The surface that the antibody covered on cyclic diguanosine monophosphate-binding protein lay mostly toward the target's C-terminus. It comprised the edge of a strand, a helical face rich in leucine and isoleucine, and a glutamate-bearing tail. All structures and binding effects described here were predicted by computation, and none was measured in a laboratory.

Target sequence: MIERRKFSRVVYQANVALLKGNEQWNGSLMDLSLHGLLVGIDDECTLESNEQLTVDFTLNESDIHITTECSIVKRKNNTLRLCIHHIGIDSISHLKRLIELNVGNSDLLLRQLSELTEPT

Starting antibody Fv: VH: QVQLVQSGAEVKKPGSSVKVSCKASGYSFDLSIINWVRQAPGQGLEYLGIIMLFFDRTNYNEKFKGRVTITADKSTSTAYMELSSLRSEDTAVYYCARTQLNLDRTKESRDVWGQGTMVTVSS VL: DVVMTQSPLSLPVTLGQPASISCRSSQSLVYDGEKTYLYWFQQRPGQSPRRLIYQASNRASGVPDRFSGSGSGTDFTLKISRVEAEDVGVYYCMQKFSFPLTFGQGTKLEIK

This is the structural model for those sequences.
């Protein structure tokens, strides 16, 4: 697997809460896009691929919460790759500006649109 | 269910402008991505431009050298394409085509086309 | 601009027989090894285009399974396993890899 970051992803660091039922884990947001997240976790986290959870984080130095419903695509050591399968309109509207400020290439935005309009 | 209804056919003189409307029925117009494509008689499809309503962005085919302007009115769920400085080679059927961002990734975003608007440019 | 080249431009086919349409792009349509930004459209006589295939190989909703897409990189193929009378029309490939969006010249499929 060639390791190259997608240009449509934003490197953004925040503390995140990972919520499943009555269980909660803490993690660190490593990057995000409109359809996915990369989250760092510690060794005590028991989440595995294909599990579904809620991911909640606050935009840095604000009281704006971003809440997404995700599934775990892959766990690799202390990293979870998450796919967003639902995000509310309020949350996605707050993320819009963050992503626009960090994606300056029109062709990357075009490719991001395909990922957001077509099933994977 | 989403449908796109375009404005009626137009006959225009060279040097004038035409503004074609594309009214979307349904909800979530703010998440729409609307492409404009034309087809000259007996010819293939040609991209004019795109409006991405969620990002408030447009992109235009530079072939048209700024003659294309794409806008939208969210209150009426209507997109517009204006082509200025018309020439006879601009005679074509003009289509709008819509998809949308999916807030729920389990849903398929439909690719819906308007019925087309014939624009005839003649002296 | 990414140039999209189709062949053949005219494709007479006997009912019930397979048909194959080629599309070549002037540059790779694959980004980061994941998705291929190649699309196929059908335009029946007198109608608006409709999407048949997205991302090179995925059938759009409502498209019969006799249609399939394949290929990657720069070479793509649309196949119809058994041509029916309703398949008459013009077929276009299109790329969404880079602005401006570009189409192939079209392939006119006819029943002979």
């Amino acid at each position: 697997m060639i390791e190259r970051r997608k240009f449509s992803r934003v490197v953004y660091q925040a503390n995140v809460a990972l919520l499943k039922g009555n269980e909660q884990w803490n993690g660190s947001l490593m990057d995000l896009s409109l359809h996915g997240l990369l989250v760092g976790i510690d060794d005590e986290c028991t989440l595995e691929s294909n599990e579904q959870l809620t991911v909640d984080f606050t935009l840095n130095e604000s009281d704006i919460h971003i809440t997404t419903e995700c599934s775990i695509v892959k766990r690799k050591n202390n990293t979870l790759r998450l796919c967003i399968h639902h995000i509310g309109i309020d949350s996605i509207s707050h993320l819009k500006r963050l992503i626009e400020l960090n994606v300056g290439n029109s062709d990357l935005l075009l490719r991001q649109l395909s990922e957001l309009t077509e099933p994977t | 269910q989403v449908q796109l209804v375009q404005s009626g056919a137009e006959v225009k003189k060279p040097g004038s402008s035409v503004k074609v409307s594309c009214k979307a029925s349904g909800y979530s117009f703010d998440l729409s991505i609307i492409n404009w494509v034309r087809q000259a008689p007996g010819q293939g499809l040609e991209y004019l431009g795109i409006i991405m309503l969620f990002f408030d962005r447009t992109n235009y085919n530079e072939k048209f050298k700024g003659r294309v302007t794409i806008t939208a009115d969210k209150s009426t769920s209507t997109a517009y394409m204006e082509l200025s400085s018309l020439r006879s080679e601009d005679t074509a059927v003009y289509y709008c085509a819509r998809t949308q961002l999916n807030l729920d990734r389990t849903k398929e975003s439909r690719d819906v086309w308007g019925q087309g608007t014939m624009v005839t440019v003649s002296s | 601009d990414v140039v999209m080249t189709q062949s053949p431009l005219s494709l007479p086919v006997t009912l019930g027989q397979p048909a194959s349409i080629s599309c070549r792009s002037s540059q790779s349509l694959v980004y980061d090894g994941e998705k291929t930004y190649l699309y196929w459209f059908q335009q029946r006589p007198g109608q608006s285009p409709r999407r048949l295939i997205y991302q090179a190989s995925n059938r759009a909703s409502g498209v019969p399974d006799r249609f399939s897409g394949s290929g990657s990189g720069t070479d793509f193929t649309l196949k119809i396993s058994r041509v029916e009378a309703e398949d008459v029309g013009v077929y276009y490939c299109m790329q969404k890899f880079s602005f401006p969006l570009t189409f192939g010249q079209g392939t006119k499929l006819e029943i002979k």

Antibody residues carry the label HC (heavy chain) or LC (light chain), and unlabelled residues belong to the target. Numbering is sequential along each chain. At the outset, CDR-H2 lay against the helical face, CDR-H3 reached both the strand and the tail, and the light chain mainly covered the stretch from S106 to P119.

The first step made the replacements HC M52W + HC R57Y + HC Q100Y. The methionine had touched L109 and L113, the arginine had touched L109, and the glutamine had grazed L116 and T117. The predicted effect was negative. The variant could not be placed reliably on the target, and no single replacement could be blamed.

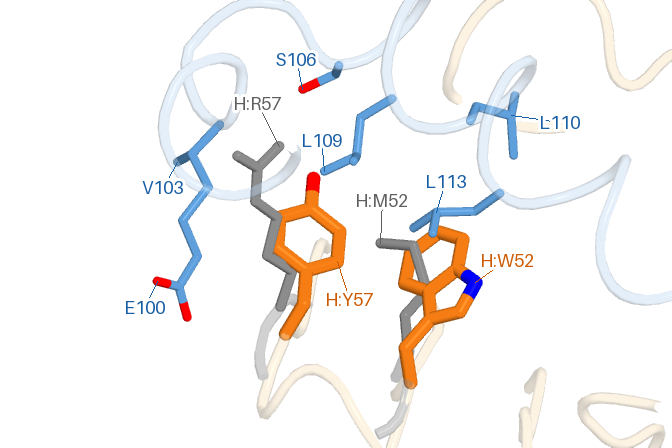
HC M52W + HC R57Y near L109 and L113, with old side chains gray, new ones orange and target residues blue. Dashes in these pictures mark polar contacts in a single prediction; a bond that most other predictions lack is treated as absent in the text.

Step two, again from the starting design, was HC L103H. The leucine had rested against I89 and I92 while its backbone hydrogen-bonded to H86 and I87. The variant was predicted to bind more weakly. No dependable structure emerged, but polar histidine probably suited the isoleucines poorly.

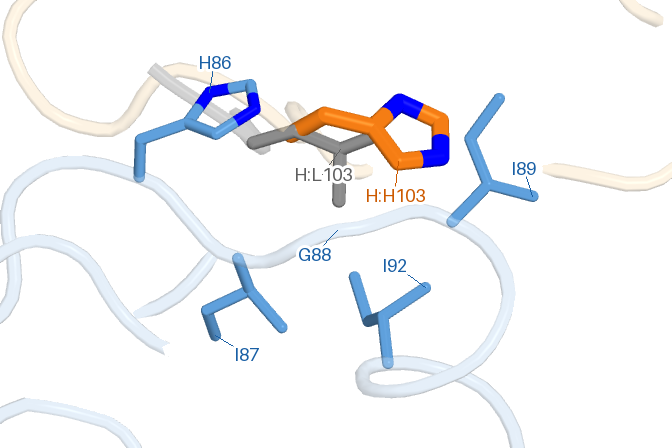
HC L103H beside I87, I89 and I92.

HC F54Y added a hydroxyl to a ring that lay against I92, S93 and K96. This was computed to be unfavorable, leaving the starting design as the running best. The new contacts were uncertain; the hydroxyl may have lacked room or a hydrogen-bonding partner.

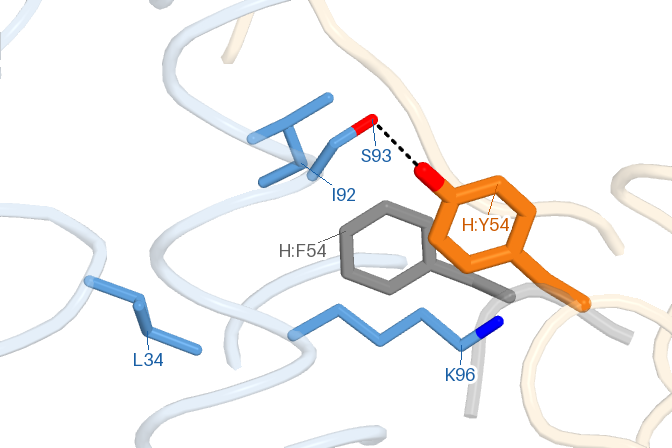
HC F54Y with L34, I92, S93 and K96.

Next came HC T99E, at a CDR-H3 threonine that only brushed T117. The replacement was predicted to strengthen binding and entered the running best. Glutamate settled against T117, probably through its longer reach. Elsewhere, HC F55 gained contact with K96, HC L101 with L113, and HC R105 with T120.

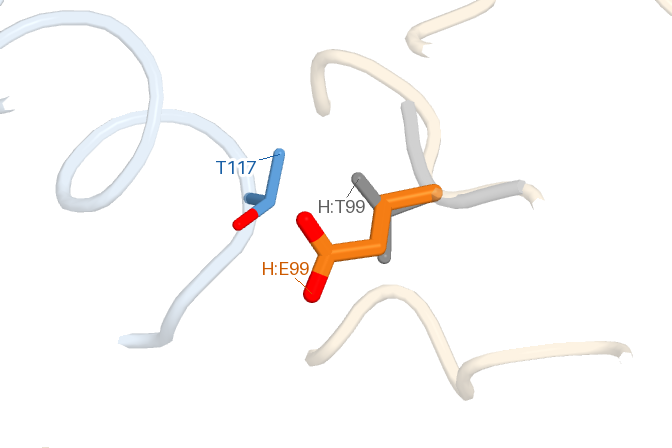
HC T99E next to T117.

In step five, HC E108M replaced a glutamate resting on P119. Predicted binding was essentially unchanged, and the replacement was not kept. Methionine touched the same proline, while HC E99 gained a hydrogen bond to T117 and HC S109 lost its own, perhaps an even trade.

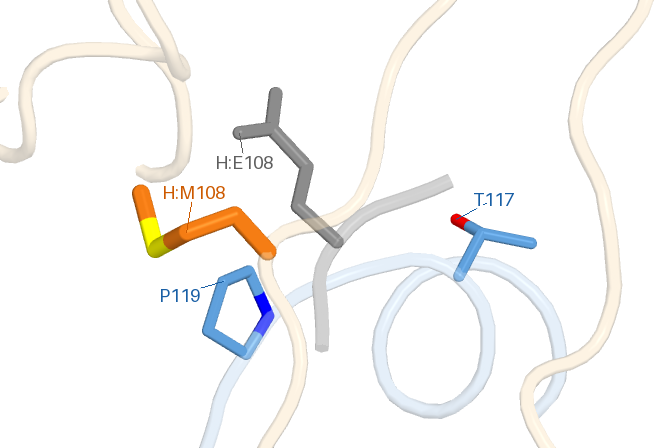
HC E108M near T117 and P119.

Step six combined HC M52W + LC K35R + LC F99L. In the running best, the methionine touched L113, the lysine E115, and the phenylalanine S106 and L110. The computed effect was neutral, so none was carried forward. Tryptophan spread across L109, L110 and L113, arginine formed a salt bridge with E115, and leucine preserved the phenylalanine's contacts. Losses elsewhere, including that between LC Y37 and S114, may have offset the gains. Tryptophan at HC 52, also present in step one, could evidently be accommodated in this setting.

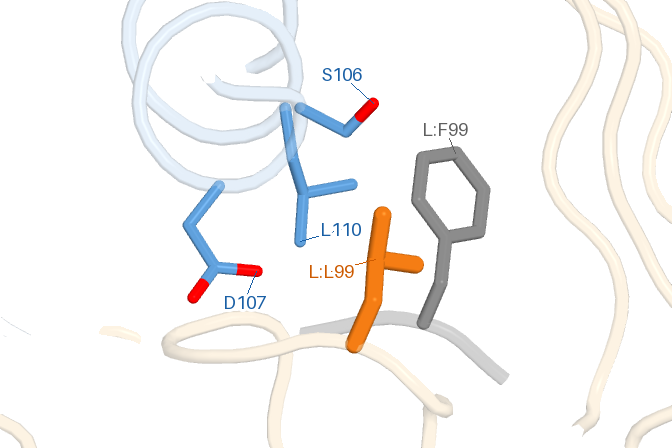
LC F99L with S106, D107 and L110.

The following step was HC E108L + LC Y37M + LC Y54M. The glutamate had touched P119, and LC Y54, a framework residue, had met E118 and P119. LC Y37 had lain against R111, S114 and E115, hydrogen-bonding to the last. This variant was a far better predicted binder and became the running best. HC L108 and LC M54 retained their predecessors' partners, while LC M37 kept only R111. HC I50 and HC M52 also reached L110, and HC F54 reached L34. Nonpolar side chains around P119 and a closer fit on the helical face may both have helped, but the individual contributions could not be separated.

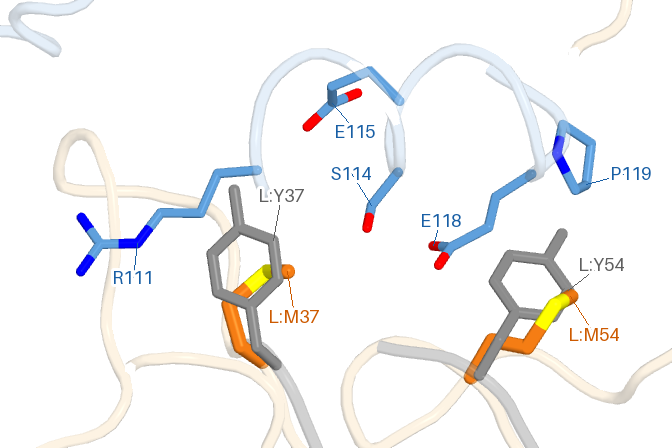
LC Y37M + LC Y54M among R111, S114, E115, E118 and P119.

HC F55V altered a CDR-H2 residue surrounded by L34, K96, I99, E100, L109 and L113. The predicted effect was strongly negative. Valine retained only E100, apparently being too short to fill the largely hydrophobic pocket that the ring had occupied.

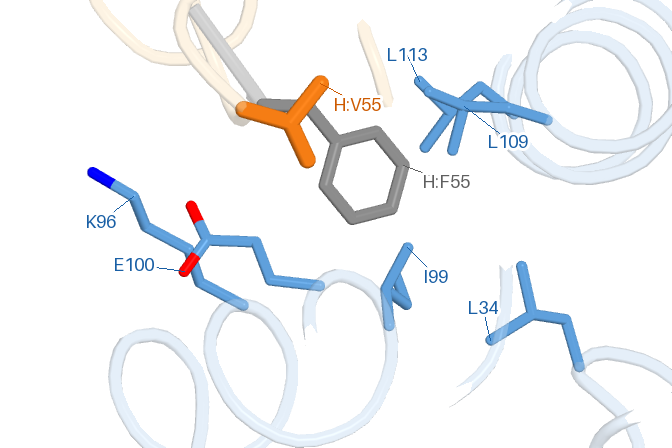
HC F55V amid L34, K96, I99, E100, L109 and L113.

In step nine, LC K35H replaced a lysine that by then formed a salt bridge with E115. The variant was predicted to bind about equally well, and the lysine stayed. Histidine hydrogen-bonded to E115, suggesting that a polar partner could serve here as well as a charged one.

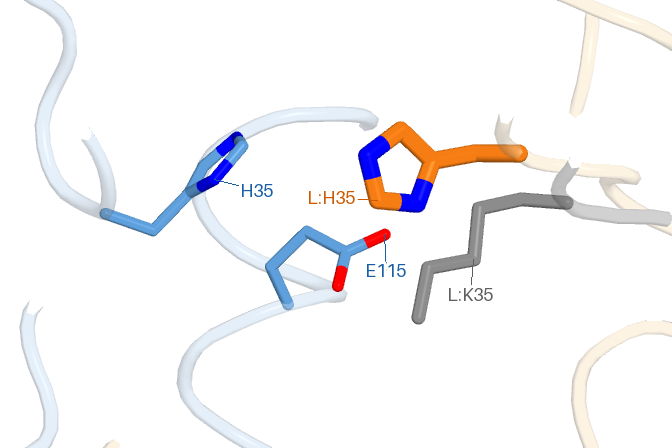
LC K35H with the target's H35 and E115.

Step ten joined HC F55I + LC D32Y + LC Y39F. The phenylalanine had filled its pocket, the aspartate had skimmed E3, R5 and K6, and the tyrosine had hydrogen-bonded to E118. The combination was computed to be highly unfavorable. Isoleucine kept K96, L109 and L113 but lost L34, I99 and E100. LC Y32 engaged R5 and K6, while LC F39, lacking the hydroxyl, scarcely reached E118. An underfilled pocket would agree with the valine result, although the lost hydrogen bond or the new tyrosine could also have contributed.

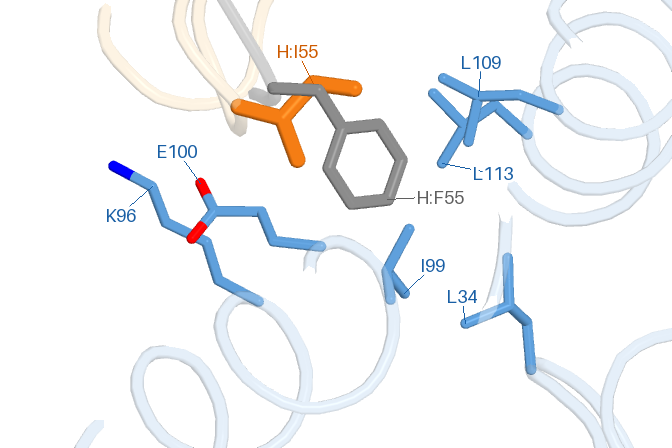
HC F55I with L34, K96, I99, E100, L109 and L113.

HC R105N changed an arginine that paired backbones with H85, touched T120, hydrogen-bonded to the backbones of I84 and E115, and formed a salt bridge with E115. The result was a much poorer predicted binder. Its position on the target was unresolved, but short, neutral asparagine presumably could not link the strand to the target's C-terminal end.

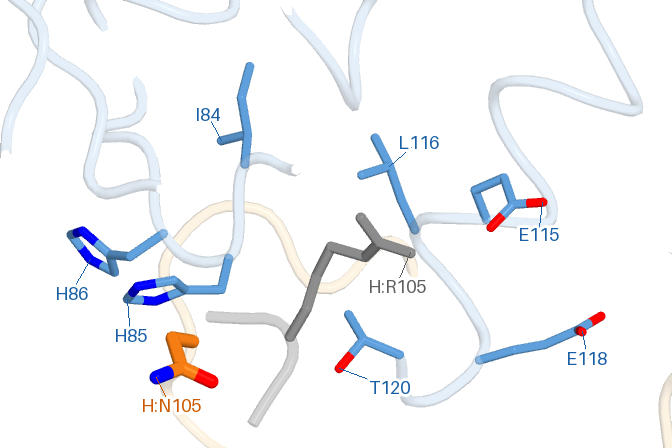
HC R105N, overlaid on the earlier design's pose, near I84, H85, E115 and T120.

At the neighboring position, HC D104E lengthened an aspartate lying against H86. It was predicted to weaken binding greatly. Glutamate made only glancing contact with H86, HC L103 lost I89, and HC R105 lost its backbone pairing with H85. Since the charge was conserved, the extra methylene probably disturbed the loop's fit along the strand.

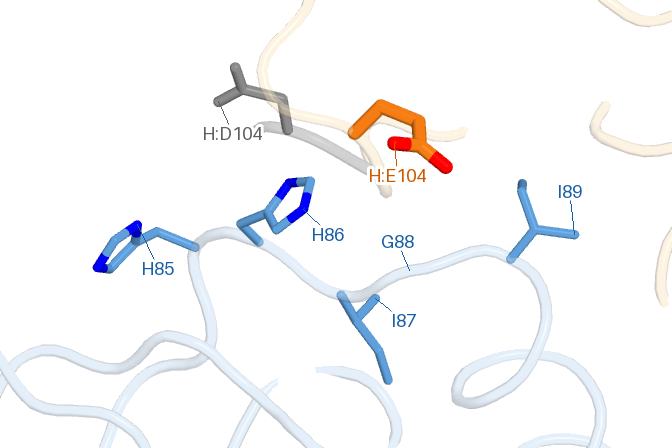
HC D104E beside H85, H86 and I89.

Step thirteen was HC N102I. The asparagine had hydrogen-bonded to the backbone of L116 through both its main chain and its side chain. The predicted effect was negative. Isoleucine kept the main-chain bond and touched T117, E118 and P119, but HC L108 and LC M54 lost P119. The new packing apparently did not repay the missing amide bond and the neighbors' losses.

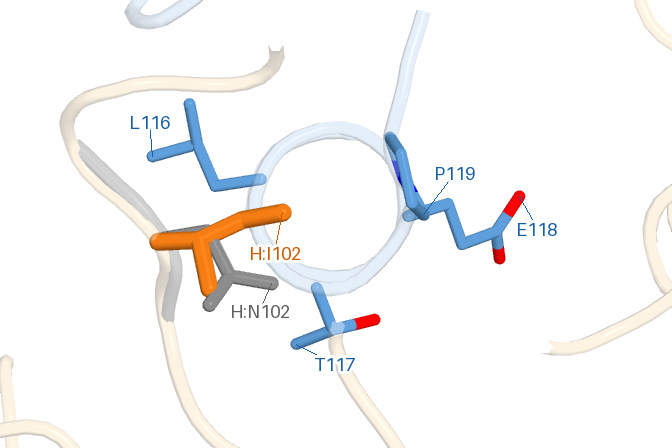
HC N102I along L116, T117, E118 and P119.

HC R105P returned to the arginine spanning I84, H85, E115 and T120. This variant was predicted to bind far more weakly, and no trustworthy arrangement of the complex was found. Like asparagine, proline lacked arginine's reach and charge, a likely common cause. It also had no backbone NH to offer.

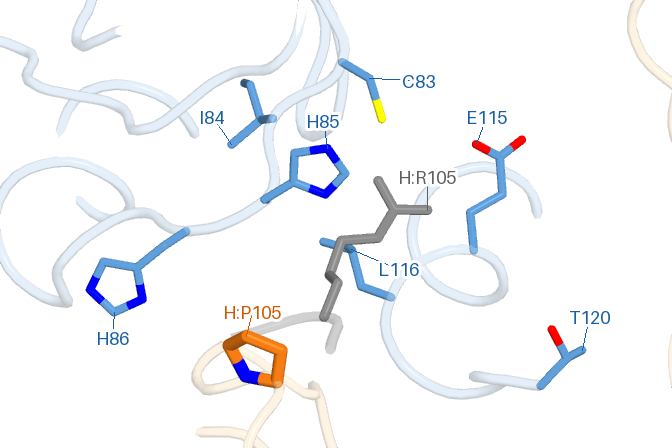
HC R105P near I84, H85, E115 and T120.

In step fifteen, HC L103F replaced the leucine that touched I87, I89 and I92 and paired backbones with I87. The change was computed to be very unfavorable. Phenylalanine kept I87 and I92 and reached L116, but lost I89 and the backbone bond. Together with the histidine result, this suggested that the site favored leucine's shape over a ring, whether polar or hydrophobic.

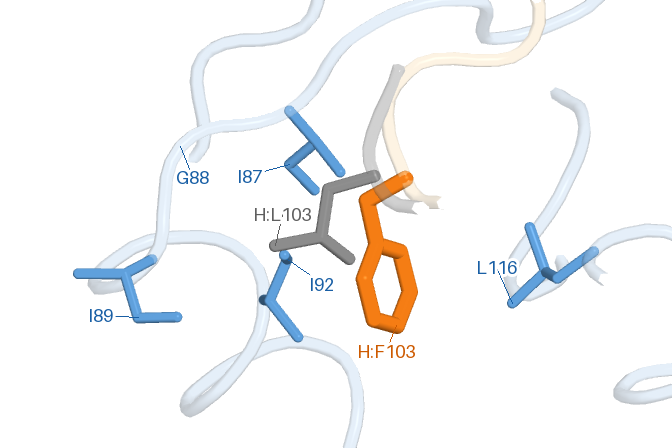
HC L103F among I87, I89, I92 and L116.

LC Y31R, made on the running best that had stood since step seven, replaced a CDR-L1 tyrosine lying against R111. The variant was predicted to bind more tightly and became the running best. The new arginine also lay against R111, bringing like charges together, so the local contacts did not readily explain the gain. A wider adjustment may have mattered: HC M52 reached S106, HC R57 reached L109, and HC N59 hydrogen-bonded to D107, although light-chain hydrogen bonds to R111 and S114 disappeared.

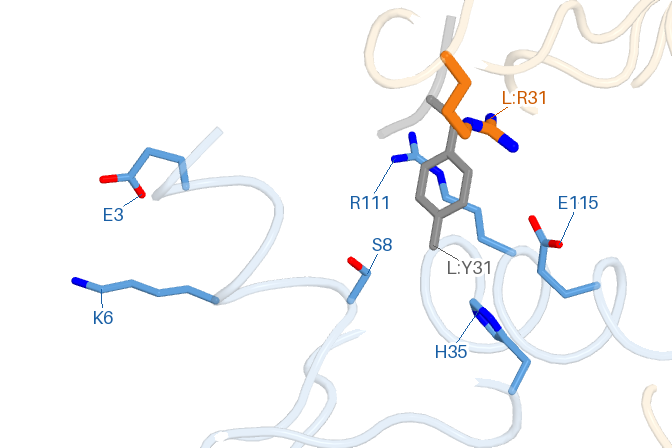
LC Y31R with E3, K6, R111 and E115.

The best design overall thus carried HC T99E + HC E108L + LC Y31R + LC Y37M + LC Y54M and was a far better predicted binder than the starting antibody.

Its sequence: VH: QVQLVQSGAEVKKPGSSVKVSCKASGYSFDLSIINWVRQAPGQGLEYLGIIMLFFDRTNYNEKFKGRVTITADKSTSTAYMELSSLRSEDTAVYYCAREQLNLDRTKLSRDVWGQGTMVTVSS VL: DVVMTQSPLSLPVTLGQPASISCRSSQSLVRDGEKTMLYWFQQRPGQSPRRLIMQASNRASGVPDRFSGSGSGTDFTLKISRVEAEDVGVYYCMQKFSFPLTFGQGTKLEIK

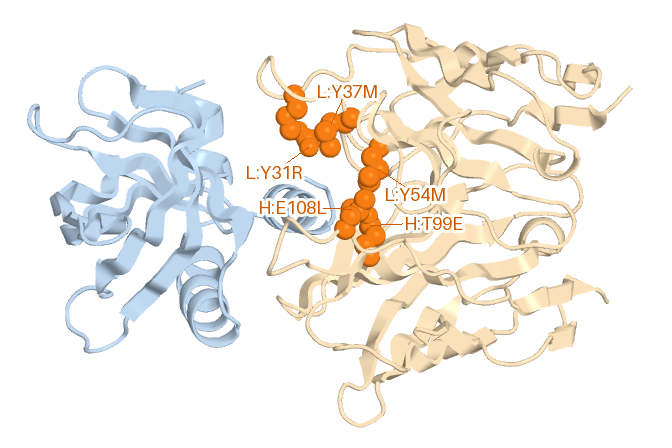
The whole final complex, with the target pale blue, the binder pale orange and side chains that differ from the start as orange spheres.

The predictions favored a binder that preserved its heavy-chain anchors. On the helical face, these were phenylalanine at HC 54, against I92 and K96, and phenylalanine at HC 55, in the pocket lined by L34, I99, L109 and L113. In CDR-H3, they were an amide at HC 102 for the backbone of L116, leucine at HC 103 among the isoleucines, a short aspartate at HC 104 beside H86, and arginine at HC 105 reaching from the strand to E115.

Predicted gains came around those anchors, from glutamate at HC 99 beside T117, arginine at LC 31, and the joint introduction of leucine at HC 108 and methionines at LC 37 and LC 54. LC 35 tolerated different polar partners for E115. The predictions argued against a hydroxyl at HC 54, smaller branched residues at HC 55, a nonpolar substitute for the amide at HC 102, rings at HC 103, a longer acid at HC 104, and loss of the long, positive side chain at HC 105.